The target was a TfoX N-terminal domain-containing protein from Roseobacteraceae.

Target sequence: MGPVLLWRGRTGKEMGMAFDEGEAEILRTDLSGLKGLTEKAMFGGLCFFQNGNMIGGVRRAAEGGALMRVGKDNMKAALASDGVTPMVMGGRTMGGYVAVTREALADDLTRTRLLDMALTFTASLPPK

Starting minibinder sequence: MRRLSREEVLDFIRRMIKILKGTIDGAYALILGRRFLARIRARSERNPAFERIARALKRAKASPKSWDKAIKKIERILKELE

In silico complex, binder last:
Amino acid sequence: MGPVLLWRGRTGKEMGMAFDEGEAEILRTDLSGLKGLTEKAMFGGLCFFQNGNMIGGVRRAAEGGALMRVGKDNMKAALASDGVTPMVMGGRTMGGYVAVTREALADDLTRTRLLDMALTFTASLPPK
Amino acid sequence: MRRLSREEVLDFIRRMIKILKGTIDGAYALILGRRFLARIRARSERNPAFERIARALKRAKASPKSWDKAIKKIERILKELE
């Protein structure tokens, strides 16, 4: 059992947070200025879309980290990074999606590589 | 090489403050903050303010009071740069 953070004594539950606002801000910063960018609270987290197609998002606060829609063709490259695994939802592997640990999300190199893959894939999709 | 403009540096510092305030886990917040500062420094000319921010982050680990004090110091540094 780790302490409630000493600086505020708060957790995501205590603050009413569905997702980690700091993680969201990291992605929001990286995606700033993207044409067609929107956000939507989903699955207890916050997801980002380009022209209605999901790029990725931050997961619920209890899980931490992110998910990224890198596309099936990019899965091998994405999974080569530490802290990056196939996204599983409801017991099923979601093809073309990776789960990204908090540590990997904090690593600028890993995060930027995954976002580049996701944006390249998303740009290939027709708008919704 | 593309460097951040002055306004981009200020904006990045504002975003770093949001990250520090918004991150649930203080240890994780320090990791994110230090990495974000490194991004700013890698794309900016040398600025004494960055060393002051780095020292504030280094000292933030000791207690909740130290954390609040560190964030307030970074906010003051931002105001001085604005």

All structures and binding effects described here were predicted by computation, and none was measured.

The first candidate carried Arg15→Val/Lys18→Ala in the binder's first helix. Arg15 had formed a salt bridge with target Glu25 and a hydrogen bond to target Thr29, while Lys18 had rested against the same glutamate. The candidate was a poorer predicted binder than the starting design, which remained the baseline. It could not be placed reliably on the target. Removing two positive side chains beside an acidic residue probably cost favorable electrostatics, although the two effects were not separated.

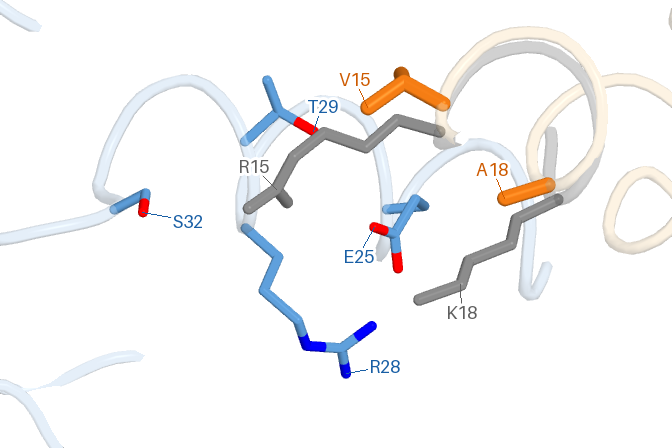
Arg15→Val/Lys18→Ala overlaid on the starting pose, with old side chains in gray, new ones in orange, and target Glu25, Arg28, Thr29 and Ser32 in blue. Each close-up shows one of several predicted models, with close polar atoms joined by dashes; the text goes by what most predictions agree on, which may be fewer bonds.

Leu32→Phe changed a residue of the binder's second helix that lay against target Ala106. Predicted binding was weaker, and no dependable arrangement of the complex emerged. The rigid aromatic ring may have been too bulky for the space that leucine occupied.

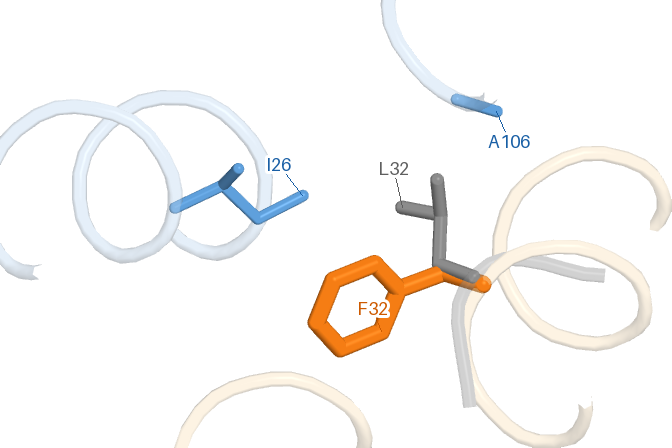
Leu32→Phe beside target Ile26 and Ala106.

Tyr28→Phe removed a hydroxyl group one turn earlier on that helix. The tyrosine had leaned on target Glu23 and Arg102, with hydrogen bonds to Glu23 and to the Arg102 backbone. The result was a predicted loss, with the binding mode left uncertain. Phenylalanine keeps the ring but cannot make those bonds, which suggested that this site needed a polar group as well as an aromatic surface.

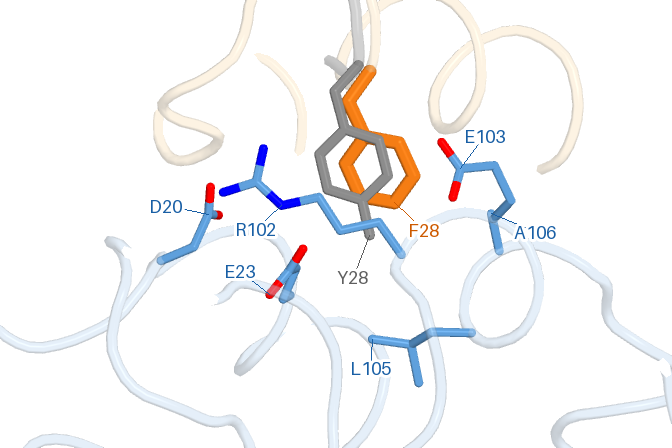
Tyr28→Phe among target residues including Glu23, Arg102 and Ala106.

Arg15→Phe put an aromatic ring in place of the binder arginine that contacted target Glu25 and Thr29. This candidate was a poorer predicted binder and had no well-defined position on the target. Since binder Lys18 was intact, the loss belonged to position 15, where a nonpolar ring presumably could not make up for the salt bridge and hydrogen bond.

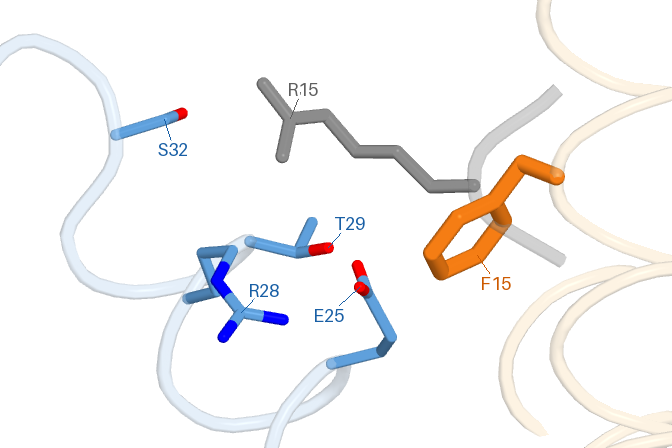
Arg15→Phe facing target Glu25, Arg28, Thr29 and Ser32.

Trp67→Ile shrank a side chain in the binder's fourth helix that had pressed against target Trp7. It brought a large predicted gain and became the baseline. Ile67 itself made no consistent target contact, but other binder residues engaged further: Arg15 settled against target Glu25, Gly22 formed a backbone-to-backbone hydrogen bond with target Glu21, and Thr23 hydrogen-bonded to target Asp20. The bulky tryptophan may have kept the rest of the binder from seating well.

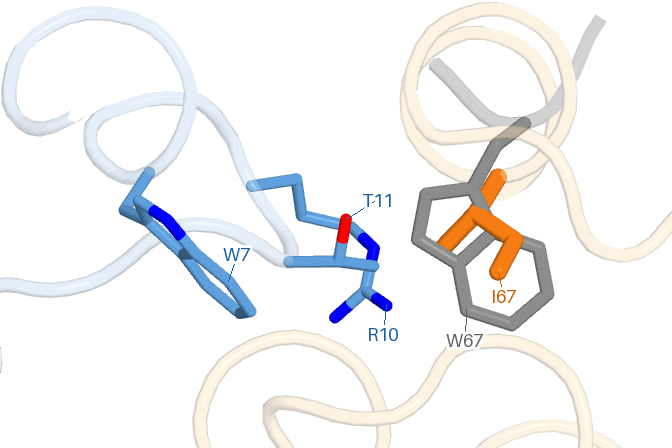
Trp67→Ile near target Trp7, Arg10 and Thr11.

Thr23→Lys altered the loop between the binder's first two helices, where the threonine touched target Asp20 and hydrogen-bonded to it. Predicted binding was much weaker than for the Ile67 baseline, and the model gave no trustworthy complex. Although lysine could in principle pair with the aspartate, its long chain may not have fitted this close approach, or its charge may have been repelled by nearby target Arg102.

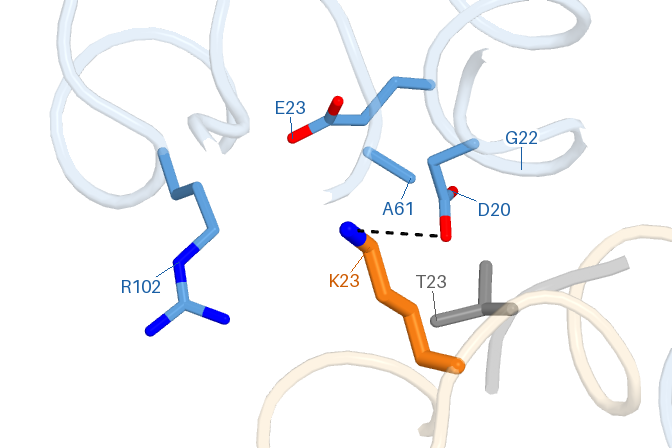
Thr23→Lys with target Asp20, Gly22, Glu23, Ala61 and Arg102.

The next candidate combined Lys21→Trp/Tyr28→Trp. Lys21, near the end of the binder's first helix, had only grazed target Arg10, while Tyr28 had engaged target Glu23 and Arg102. The pair produced a large predicted loss. Trp21 lay against target Arg10 and Thr11, with a backbone hydrogen bond to Arg10, and Trp28 bonded to target Glu23 while covering Arg102 and Ala106. Binder Ile24 gained a backbone hydrogen bond to target Asp20 and binder Asp68 a salt bridge to target Arg10, but the hydrogen bonds from binder Gly22 and Thr23 disappeared. That exchange suggested a less favorable seating of the loop, despite the added contacts.

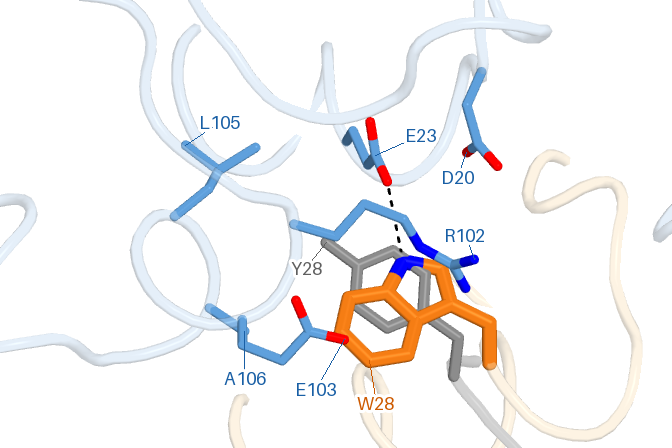
The Tyr28→Trp substitution of this pair, near target Glu23, Arg102 and Ala106.

Tyr28→Trp/Ser63→Asp paired the same replacement of the tyrosine at target Glu23 and Arg102 with a change just before the binder's fourth helix, where Ser63 had no regular target partner. This was a better predicted binder, and both substitutions entered the baseline. Trp28 hydrogen-bonded to target Glu23 and spread over Arg102 and Ala106, while Asp63 stayed out of contact. Binder Asp25 gained a salt bridge to target Arg102, binder Leu32 traded target Ile26 for Gly22 and Glu23, and binder Thr23 lost its hydrogen bond to target Asp20. The indole plausibly offered a broader surface while retaining a hydrogen-bond donor, though this candidate alone could not assign the credit. It also made Trp21 the likelier cause of the preceding loss.

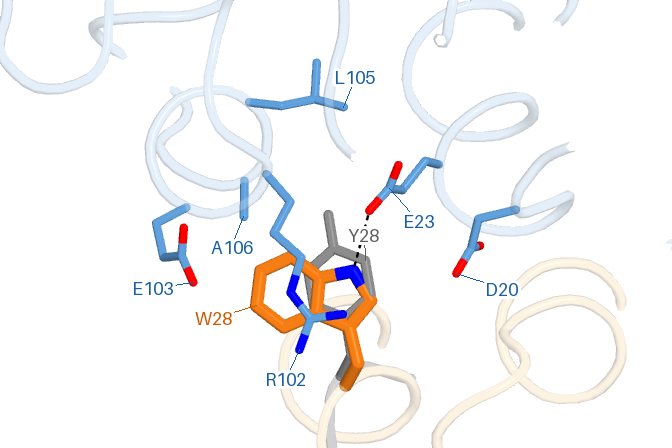
Tyr28→Trp surrounded by target Asp20, Glu23, Arg102, Glu103, Leu105 and Ala106.

Leu32→Ser shortened the binder leucine that now touched target Gly22, Glu23 and Ala106. A large predicted loss followed, and the binder's placement became unreliable. A small polar serine probably left this patch underfilled. Together with the phenylalanine result, this pointed to a preference for a medium-sized aliphatic side chain.

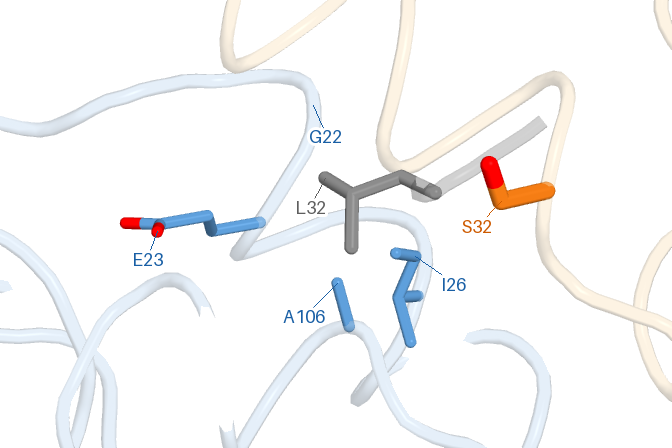
Leu32→Ser opposite target Gly22, Glu23, Ile26 and Ala106.

Ile19→Val trimmed a residue of the binder's first helix that sat against target Gly22, Glu25 and Ile26. Predicted binding was essentially unchanged, and the baseline kept isoleucine. Val19 still reached target Glu25 and Ile26, although both it and binder Leu32 lost touch with target Gly22. The smaller branched side chain apparently preserved the packing that mattered.

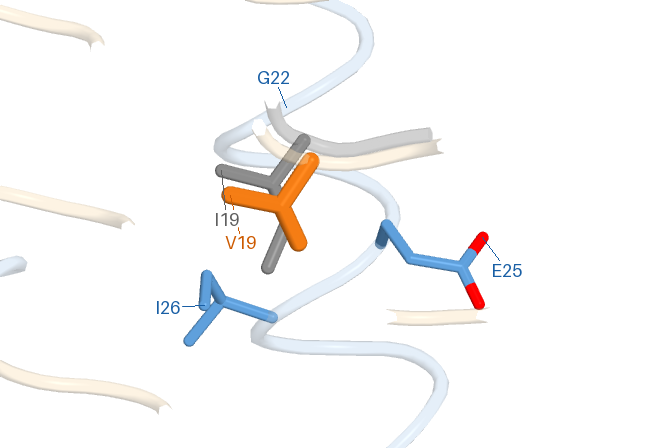
Ile19→Val against target Gly22, Glu25 and Ile26.

Arg15→Val/Ala62→Leu replaced the binder's partner for target Glu25 and Thr29, along with a loop alanine that had no persistent target contact. The candidate was a much poorer predicted binder, with no credible bound arrangement. A contribution from Leu62 could not be excluded, but losing the arginine's polar interactions was the simplest reading, consistent with both earlier candidates that lacked it.

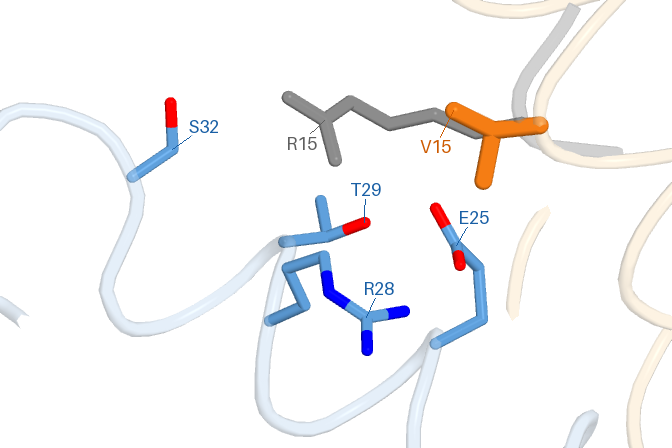
The Arg15→Val substitution beside target Glu25, Arg28, Thr29 and Ser32.

Ile24→Val shortened a binder loop residue that rested on target Met17. The change was about neutral for predicted binding and was not carried forward. Val24 instead lay against target Asp20 and made a backbone hydrogen bond to it, so one interaction may have compensated for the other.

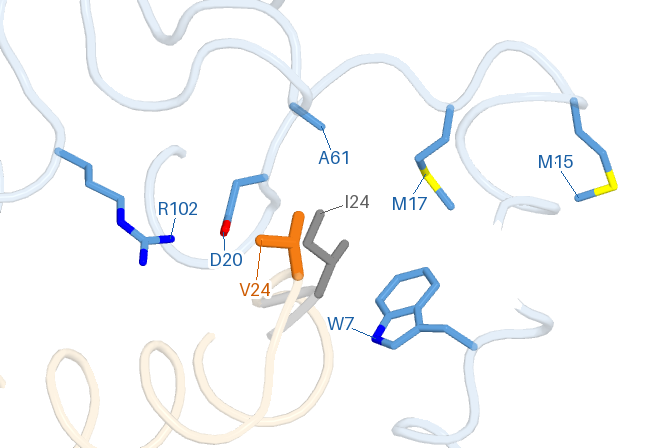
Ile24→Val near target residues including Met15, Met17 and Asp20.

Gly26→Pro came at the start of the binder's second helix, where the glycine had made no sustained contact with the target. Predicted binding was stronger, and the substitution joined the baseline. Pro26 made no such contact either, so the interface contacts did not explain the gain. Proline often suits the first turn of a helix, and it may have stiffened the backbone between binder Asp25 and Trp28.

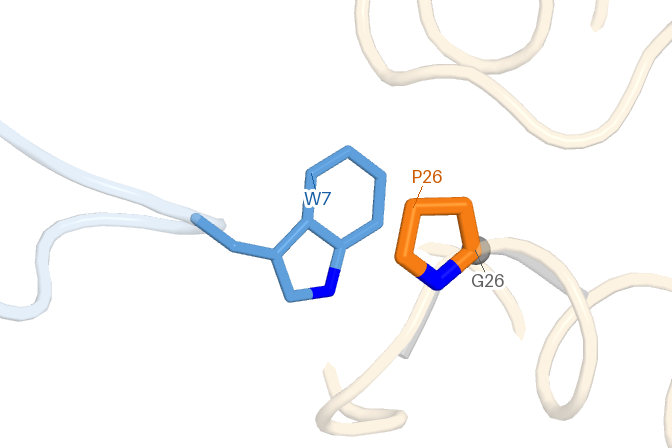
Gly26→Pro shown with target Trp7.

Leu20→Lys/Asp68→Asn changed two binder residues near target Arg8. Leu20, in the first helix, had brushed that arginine, and Asp68, in the fourth, had formed a salt bridge with it. The outcome was a large predicted loss, and the binding geometry could not be established. Adding a positive charge while removing a negative one probably made this region inhospitable to the arginine, though losing the leucine might also have disturbed the binder's own packing. Neither substitution was tested alone.

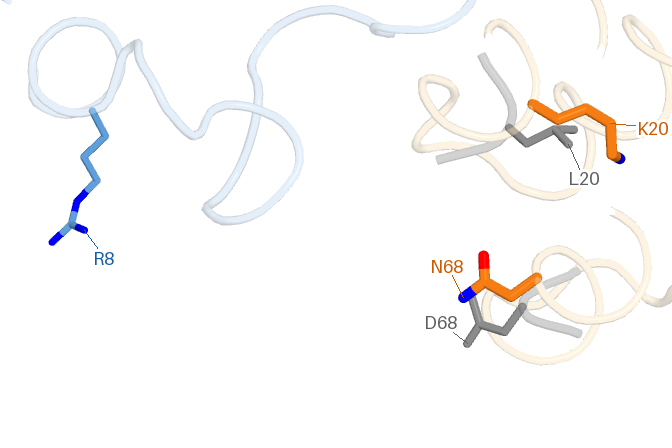
Leu20→Lys/Asp68→Asn around target Arg8.

Trp28→Tyr restored the original binder residue where tryptophan had bonded to target Glu23 and covered Arg102 and Ala106. The reversion was a poorer predicted binder, so tryptophan stayed. Tyr28 contacted target Glu23 and Arg102 and hydrogen-bonded to both, the latter through its backbone, but did not reach Ala106. Binder Thr23 regained its bond to target Asp20, while binder Leu32 lost contact with target Glu23. This single substitution isolated the advantage of tryptophan, whose wider surface seemingly outweighed the extra hydrogen bonds seen with tyrosine.

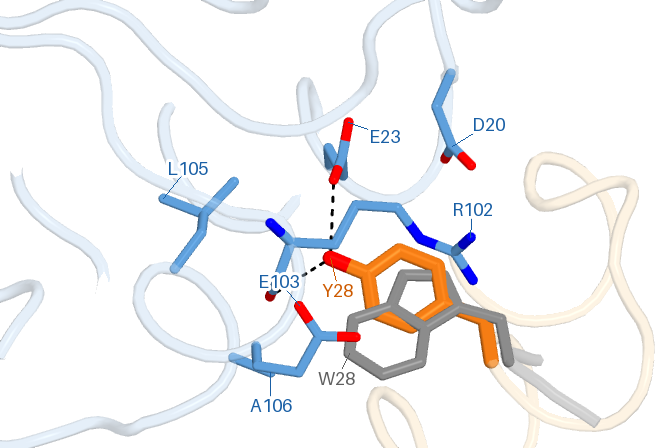
Trp28→Tyr among target residues including Glu23, Arg102 and Ala106.

Asp25→Pro replaced the binder loop residue that formed a salt bridge with target Arg102. Predicted binding was far weaker, and no convincing pose was found. The likely costs were the missing negative charge and a constrained loop, since the new proline directly preceded binder Pro26.

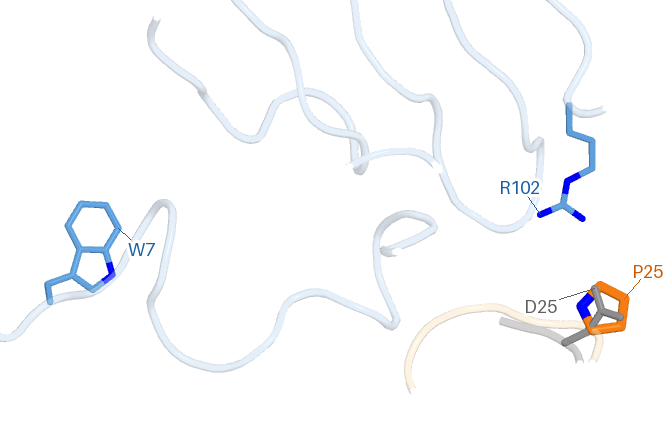
Asp25→Pro with target Trp7 and Arg102.

Phe12→Trp enlarged a residue of the binder's first helix that had no consistent contact with the target. Predicted binding stayed about level, and the baseline was retained. Trp12 reached target Thr29, while contact with target Ile26 passed from binder Phe36 to binder Leu32. The larger ring appeared to redistribute the packing without a net benefit.

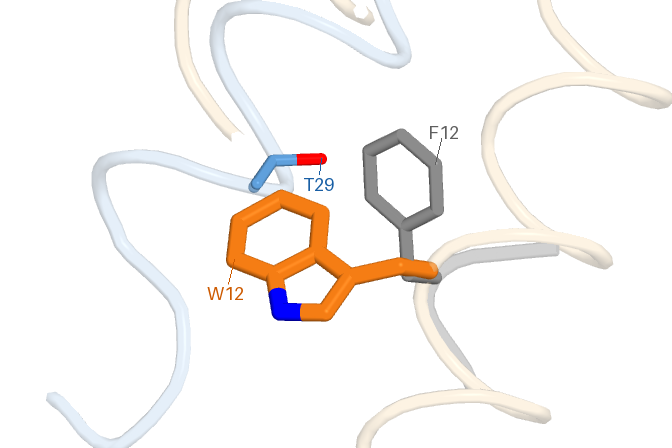
Phe12→Trp beside target Thr29.

The best design overall carried Gly26→Pro/Tyr28→Trp/Ser63→Asp/Trp67→Ile. It was a much better predicted binder than the starting design, and its interface was modelled with confidence.

Final sequence: MRRLSREEVLDFIRRMIKILKGTIDPAWALILGRRFLARIRARSERNPAFERIARALKRAKADPKSIDKAIKKIERILKELE

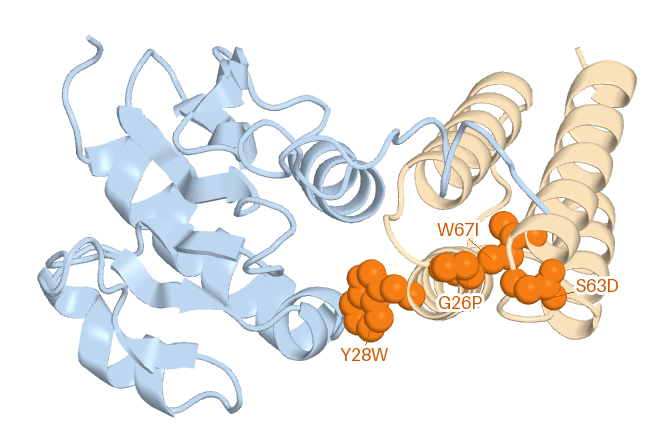
The final complex, with the target in pale blue, the binder in pale orange and the side chains that differ from the start as orange spheres.

Taken together, the predictions favored a binder that packed along the target helix spanning Glu21 to Thr29 and matched the charges around it. On the binder, that meant arginine at position 15 for target Glu25 and Thr29, aspartate at 25 for target Arg102, and probably aspartate at 68 for target Arg8. Position 28 did best with a broad aromatic hydrogen-bond donor, tryptophan, linking target Glu23, Arg102 and Ala106. Leucine was preferred at 32, and either isoleucine or valine served at 19 and 24. Binder Gly22 and Thr23 sat close to target Glu21 and Asp20. Binder Lys18, Arg35, Phe36, Arg39 and Pro64 also lined the final interface, but their individual contributions were not tested.

The predictions further favored two residues without lasting target contacts, proline at binder position 26 and isoleucine in place of the bulky tryptophan at 67, while the value of Asp63 remained unresolved. They disfavored nonpolar replacements at 15, a ring without a donor at 28, serine or phenylalanine at 32, lysine at 23 and proline at 25. Tryptophan at 21, and lysine at 20 combined with asparagine at 68, also looked worth avoiding, although that evidence came only from paired substitutions.